The target is a GGDEF domain-containing protein from Methylomonas, possibly a single domain of it: MDIDRFKRINDSYGHIIGDNVIKFVASLMCQFAFPHHHVARYGGEELAIIMPDTTLEEAREICENIRAAMEKSHLRRKANNEVIGIVTISIGIARLQCGENVENFIIRADKALYQAKENGRNRVVC

The starting binder is a nanobody, numbered sequentially along its chain: EVQLVESGGGLVQPGGSLRLSCAASGRTSSIDAMGWFRQAPGKGRELVASILSDDGLMYYPDSVEGRFTISRDNAKRMVYLQMNSLRAEDTAVYYCAAQIELFGRAGYDYWGQGTQVTVSS

All structures here are computed, and each change is judged by a model's score for the predicted interface, not by measurement.

Problem: What does changing the binder's alanine 106 to tryptophan, in CDR3, do to the starting design?

Solution: The variant is a poorer predicted binder, and the starting design remains the template. Ala106 rests against the target's Ala33 and His37 and forms a backbone hydrogen bond with His37. With tryptophan, the model cannot place the binder reliably, which suggests that the ring is too big for this spot.

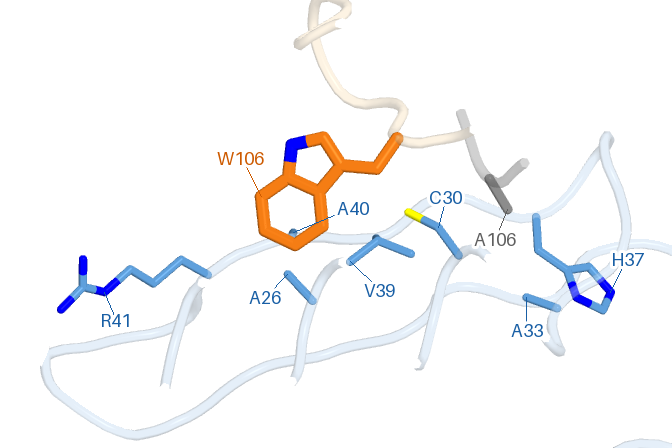
Alanine 106 to tryptophan, overlaid on the earlier pose near the target's Ala33 and His37, with the old side chain gray, the new one orange and target residues blue. Dashes in these pictures mark polar contacts in a single prediction; only those that persist from model to model count as bonds in the text.

Problem: How does tyrosine 59 to methionine, in CDR2, compare with the template?

Solution: It is more likely to bind, by the model, and becomes the template. Met59 keeps the tyrosine's contacts with the target's Phe24, Ser73 and Leu75 and also reaches Leu28. A flexible, nonpolar chain probably fits this groove between helix and strand better than a rigid ring. The binder's Asp62 also gains a backbone hydrogen bond with the target's Lys72.

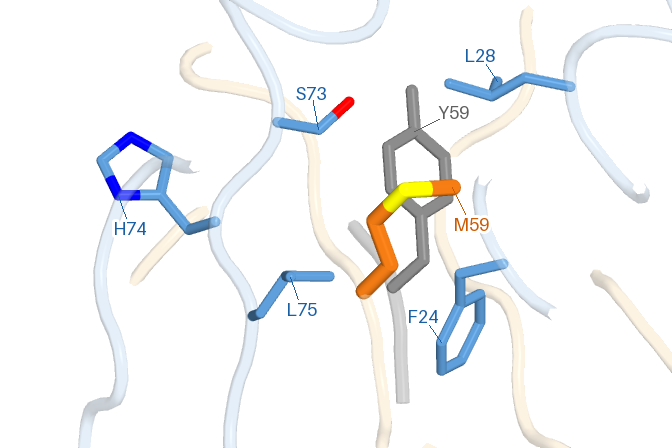
Tyrosine 59 to methionine, with the target's Phe24, Leu28, Ser73 and Leu75.

Problem: What follows from leucine 102 to phenylalanine, in CDR3?

Solution: The predicted effect is neutral, so the template stays. Leu102 lies against Lys23 and Ser27 on the target's helix. Phenylalanine adds Ala26, while the binder's Leu57 loses the target's Ile84. The extra bulk seems to be tolerated without being useful.

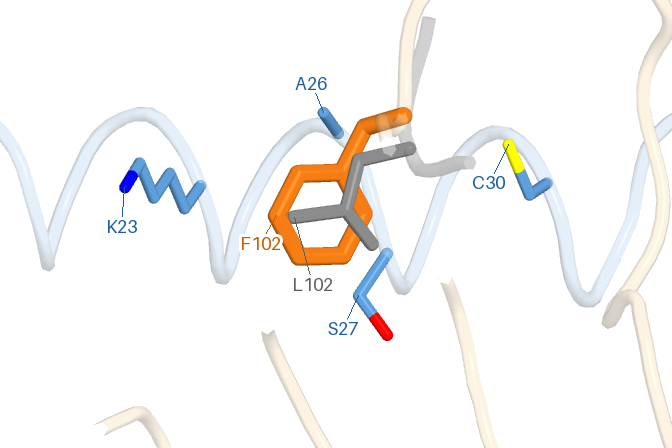
Leucine 102 to phenylalanine, with the target's Lys23, Ala26 and Ser27.

Problem: What happens when alanine 33 to isoleucine, in CDR1, is paired with phenylalanine 103 to tyrosine, in CDR3?

Solution: The pair is superior by the score and is carried forward. The binder's Ala33 has no lasting contact, whereas Ile33 grazes the target's Lys23, Phe24 and Ser27. Tyr103 sits where phenylalanine did, against the target's Ala26, Val39, Ala40 and Arg41, but no longer touches its Leu47. The binder's Asp55 meets the target's Lys78, and Asp54 loses its salt bridge to the target's Lys23. These contacts do not clearly explain the gain, and neither change can be credited alone.

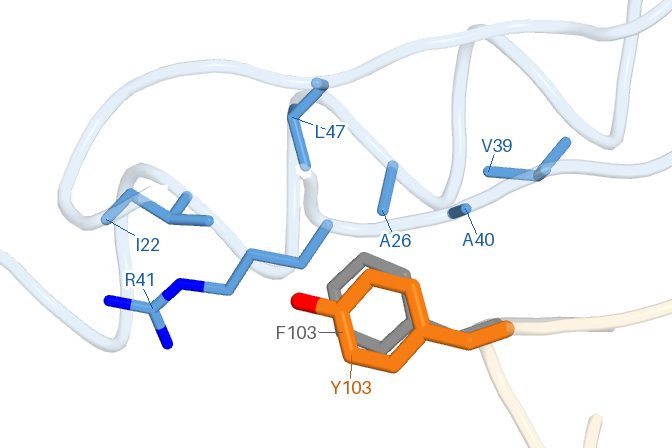
Phenylalanine 103 to tyrosine, with the target's Ala26, Val39, Ala40, Arg41 and Leu47.

Problem: How does leucine 57 to methionine, in CDR2, fare?

Solution: This variant is expected to be a stronger binder and is the new template. Both side chains touch the target's Ile17, Asn20, Phe24 and Ile84, but methionine trades Val21 and Arg77 for Leu75. Its unbranched chain may settle more easily into this largely hydrophobic patch. The binder's Ile33 now presses on the target's Phe24, and Asp55 hydrogen bonds to the target's Asn20, although CDR2 loses contacts with Lys78.

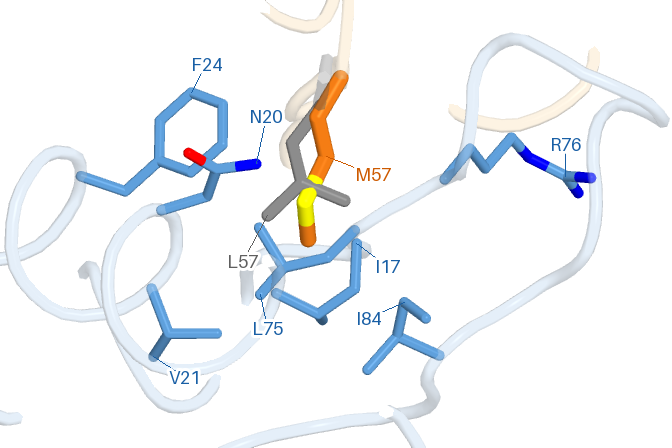
Leucine 57 to methionine, with the target's Ile17, Asn20, Phe24, Leu75 and Ile84.

Problem: What is the effect of leucine 52 to tyrosine, also in CDR2?

Solution: The predicted effect is negative, and Leu52 stays. Tyrosine touches the same target residues, Asn20, Lys23 and Phe24, but its neighbors shift. The binder's Ile33 and Met57 both lose the target's Phe24, and Met57 also loses Leu75. The larger ring may disturb this hydrophobic cluster, at a cost that a new salt bridge from the binder's Asp32 to the target's Lys23 does not repay.

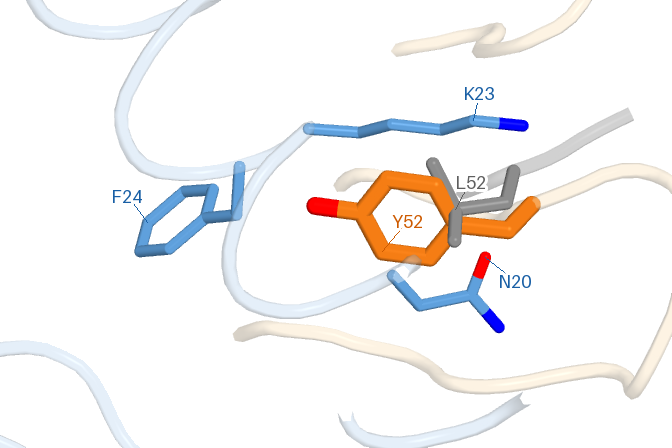
Leucine 52 to tyrosine, with the target's Asn20, Lys23 and Phe24.

Problem: How do glutamine 99 to valine and alanine 106 to tryptophan behave together in CDR3?

Solution: The variant is less likely to bind, by the model, and is set aside. Val99 lacks glutamine's contact with the target's Cys30. Trp106 leaves alanine's place beside the target's Ala33 and His37 for Ala26, Val39 and Ala40, and the binder's Tyr103 loses Ala26. The tryptophan appears to rearrange the loop. That fits its earlier result alone, though valine may share the blame.

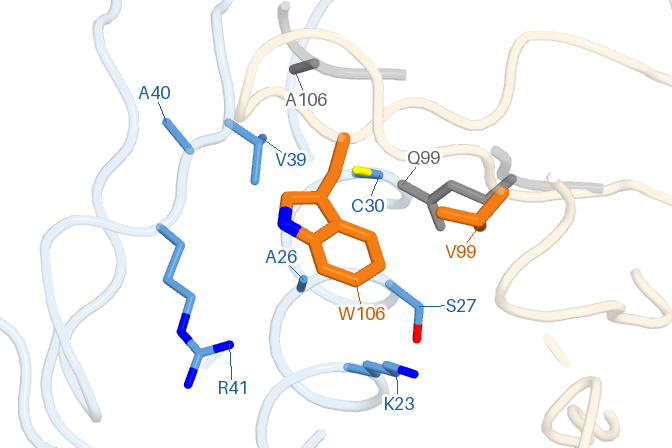
Glutamine 99 to valine and alanine 106 to tryptophan, with the old binder overlaid on the new pose near the target's Ala26, Cys30, Val39 and Ala40.

Problem: What comes of leucine 52 to asparagine with methionine 57 to phenylalanine, both in CDR2?

Solution: The result is inferior by the score, leaving the template as it is. Asn52 hydrogen bonds to the target's Asn20 and keeps Phe24, but gives up leucine's contact with Lys23. Phe57 exchanges the target's Leu75 for Arg77. A polar group beside the hydrophobic cluster or a stiff ring within it could each be responsible.

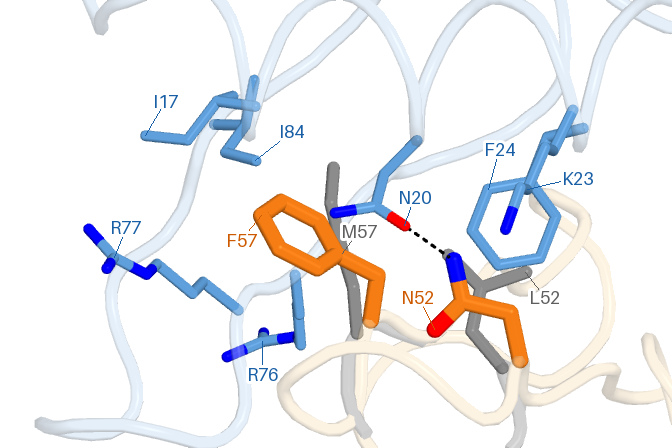
Leucine 52 to asparagine and methionine 57 to phenylalanine, with the target's Asn20, Lys23, Phe24 and Arg77.

Problem: What if methionine 59 to tyrosine and tyrosine 103 to phenylalanine restore the starting residues at those positions?

Solution: The variant is a far poorer predicted binder, so the template keeps Met59 and Tyr103. Tyr59 hydrogen bonds to the backbone of the target's Asn20 but loses Leu28 and Ser73, and the binder's Ile33 and Leu52 come away from the target's Phe24. Phe103 regains the target's Leu47. The earlier single change at 59 suggests that losing methionine matters, but the share due to 103 is unknown.

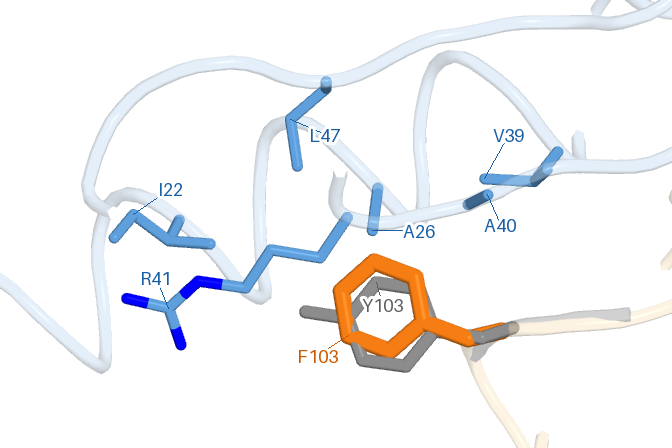
Tyrosine 103 to phenylalanine, with the target's Ala26, Val39, Arg41 and Leu47.

Problem: How does the model judge tyrosine 103 to proline, in CDR3?

Solution: It expects a weaker binder, and Tyr103 is retained. Proline still touches Val39, Ala40 and Arg41 on the target's strand, but not Ala26 on the helix. The binder's Leu102 also loses the target's Lys23. Proline is probably too short to span strand and helix, and it may restrict the loop.

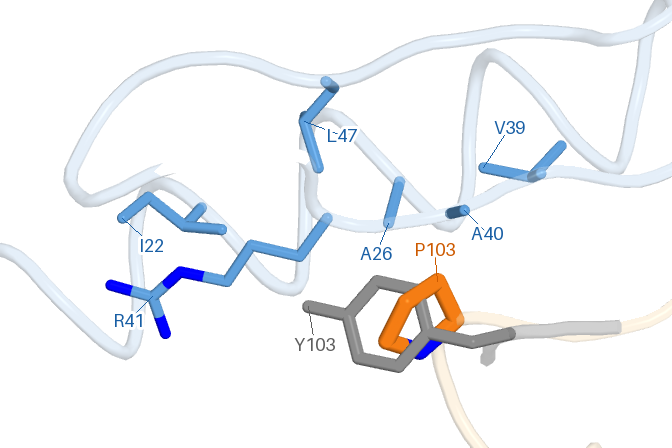
Tyrosine 103 to proline, with the target's Ala26, Val39, Ala40 and Arg41.

Problem: What is the outcome of glycine 56 to serine, in CDR2, with tyrosine 108 to tryptophan, in CDR3?

Solution: The predicted effect is positive, and both changes enter the template. Gly56 only brushes the target's Lys78, whereas Ser56 makes a backbone hydrogen bond with it and also hydrogen bonds to Asn20. Tyr108 hydrogen bonds to the target's Ser27, while Trp108 bonds to that residue's backbone and lays its broader ring against Cys30 and Gln31. Either the added polar anchoring or the added packing could account for the gain.

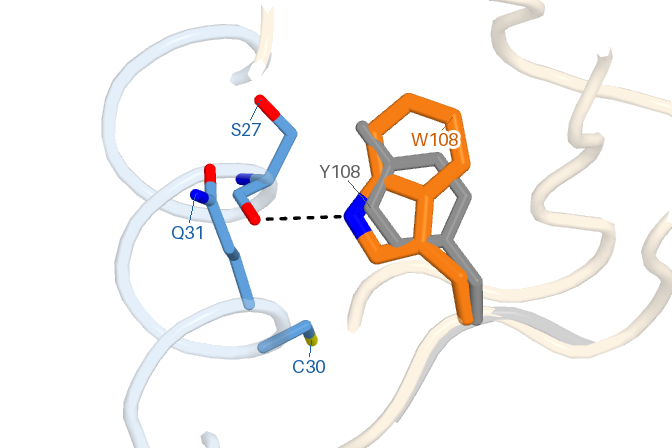
Tyrosine 108 to tryptophan, with the target's Ser27, Cys30 and Gln31.

Problem: Where does arginine 105 to proline, in CDR3, leave the design?

Solution: It is about level by the score, and the template is unchanged. Arg105 only skims the target's Pro35, His37 and His38, while proline rests on His38. The arginine's charge and length apparently contribute little.

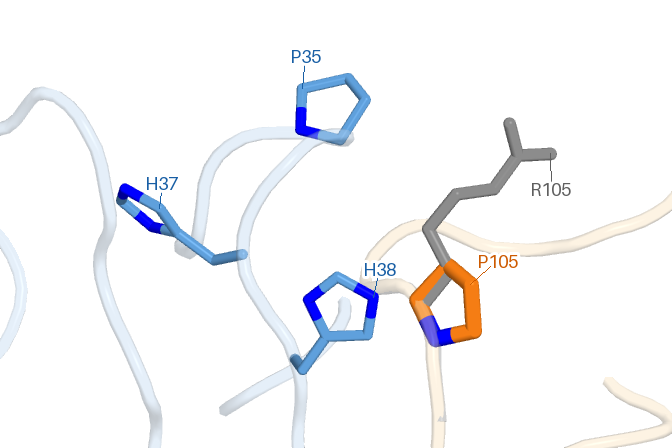
Arginine 105 to proline, with the target's Pro35, His37 and His38.

Problem: How does aspartate 55 to glutamine, in CDR2, combine with alanine 106 to asparagine, in CDR3?

Solution: The combination is less likely to bind, by the model, and is dropped. Neutral Gln55 cannot keep aspartate's salt bridge with the target's Lys78. Asn106 stays against the target's Ala33 and His37 and hydrogen bonds to the backbone of Phe34 and His37, but the binder's Trp108 loses the target's Cys30, and Ile33 loses Phe24. The missing charge pair or the larger residue at 106 may be the cause.

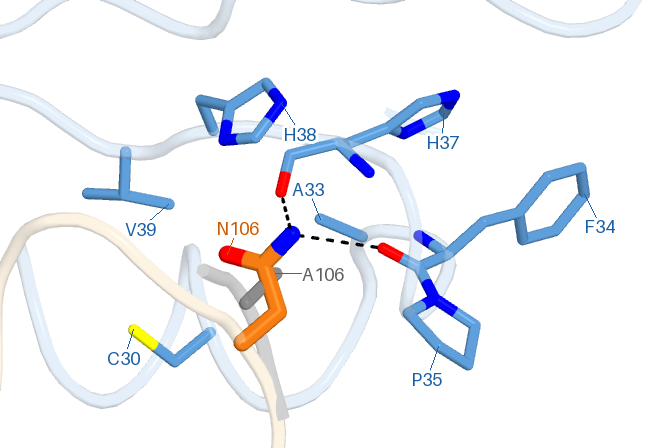
Alanine 106 to asparagine, with the target's Ala33, Phe34 and His37.

Problem: What results from methionine 59 to proline, in CDR2, with arginine 105 to histidine, in CDR3?

Solution: The variant is expected to bind more weakly, so the template stands. Pro59 keeps the target's Phe24 and Leu75 but falls short of Leu28 and Ser73, and the binder's Ile33 and Leu52 lose Phe24. His105 leans on the target's His38. Since 105 has already tolerated a substitution, the change at 59 is the likelier cause, though it is not tested alone.

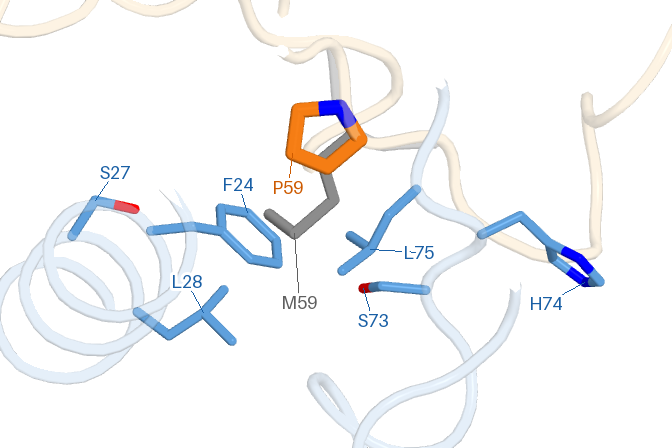
Methionine 59 to proline, with the target's Phe24, Leu28, Ser73 and Leu75.

Problem: What does leucine 102 to valine do in CDR3?

Solution: Predicted binding is essentially unchanged, and Leu102 stays. Valine touches the target's Lys23, Ala26 and Ser27, just as leucine does in this template. Taken with the phenylalanine variant, this suggests that the site accepts nonpolar side chains of varied size.

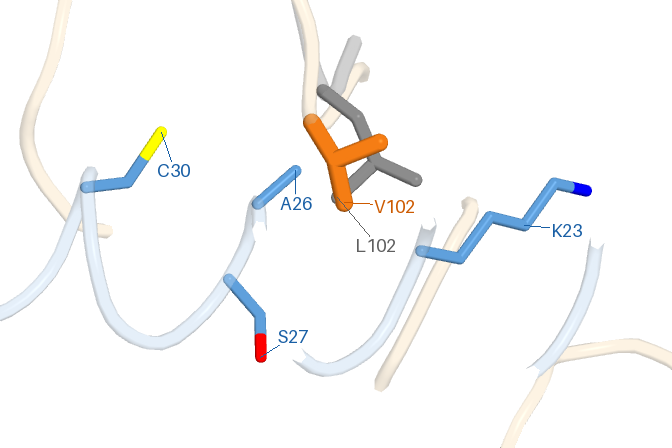
Leucine 102 to valine, with the target's Lys23, Ala26 and Ser27.

Problem: What is the effect of glutamine 99 to lysine, in CDR3?

Solution: The variant is a better predicted binder and becomes the template. Gln99 makes only glancing contact with the target's Cys30 here, whereas Lys99 packs against it. No salt bridge to the target appears, so the gain may come from lysine's long hydrocarbon stem, though the contacts offer little more explanation.

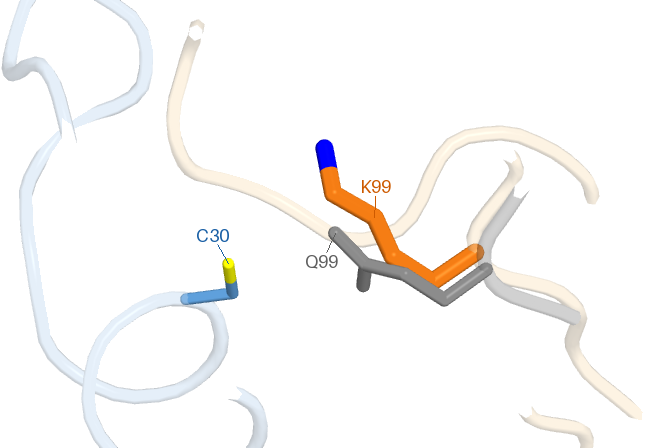
Glutamine 99 to lysine, with the target's Cys30.

The best design overall carries Ile33, Ser56, Met57, Met59, Lys99, Tyr103 and Trp108. It is far superior to the start by the score, and the model is confident in its interface. Its sequence is: EVQLVESGGGLVQPGGSLRLSCAASGRTSSIDIMGWFRQAPGKGRELVASILSDDSMMMYPDSVEGRFTISRDNAKRMVYLQMNSLRAEDTAVYYCAAKIELYGRAGWDYWGQGTQVTVSS

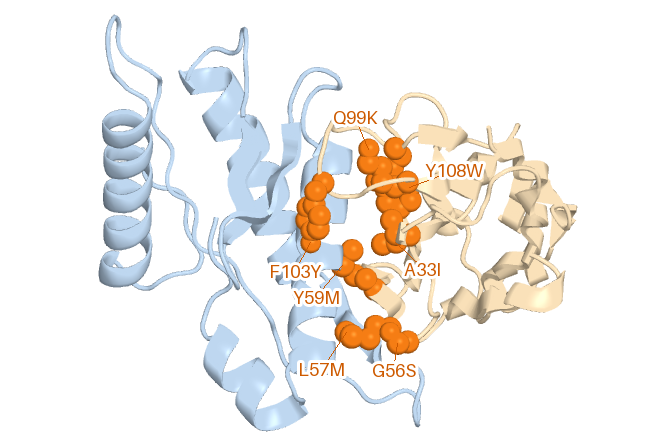
The whole final complex, with the target pale blue, the binder pale orange and side chains that differ from the start as orange spheres.

The predictions favor a hydrophobic cluster around the target's Phe24, Leu28 and Leu75, supplied by flexible methionines at binder positions 57 and 59 and flanked by Leu52 and Ile33. Beside it, the binder's Met58 and Tyr60 pair their backbones with the target's strand at Arg76 and His74. The favored design also has salt bridges from its Asp55 and Glu65 to the target's Lys78 and Arg76, and a hydrogen bond from its Ser56 to the target's Asn20.

In CDR3, the model prefers an aromatic ring at 103 spanning the target's Ala26 and Arg41, a small residue at 106 near His37, and lysine at 99 against Cys30. Tryptophan at 108 is favored too, though it is tested only alongside Ser56. Positions 102 and 105 appear tolerant. The predictions argue against tyrosine at 52 or 59, tryptophan at 106 and proline at 103. Less certainly, they also disfavor asparagine at 52 or 106, phenylalanine at 57, proline at 59, valine at 99 and removing the charge at 55.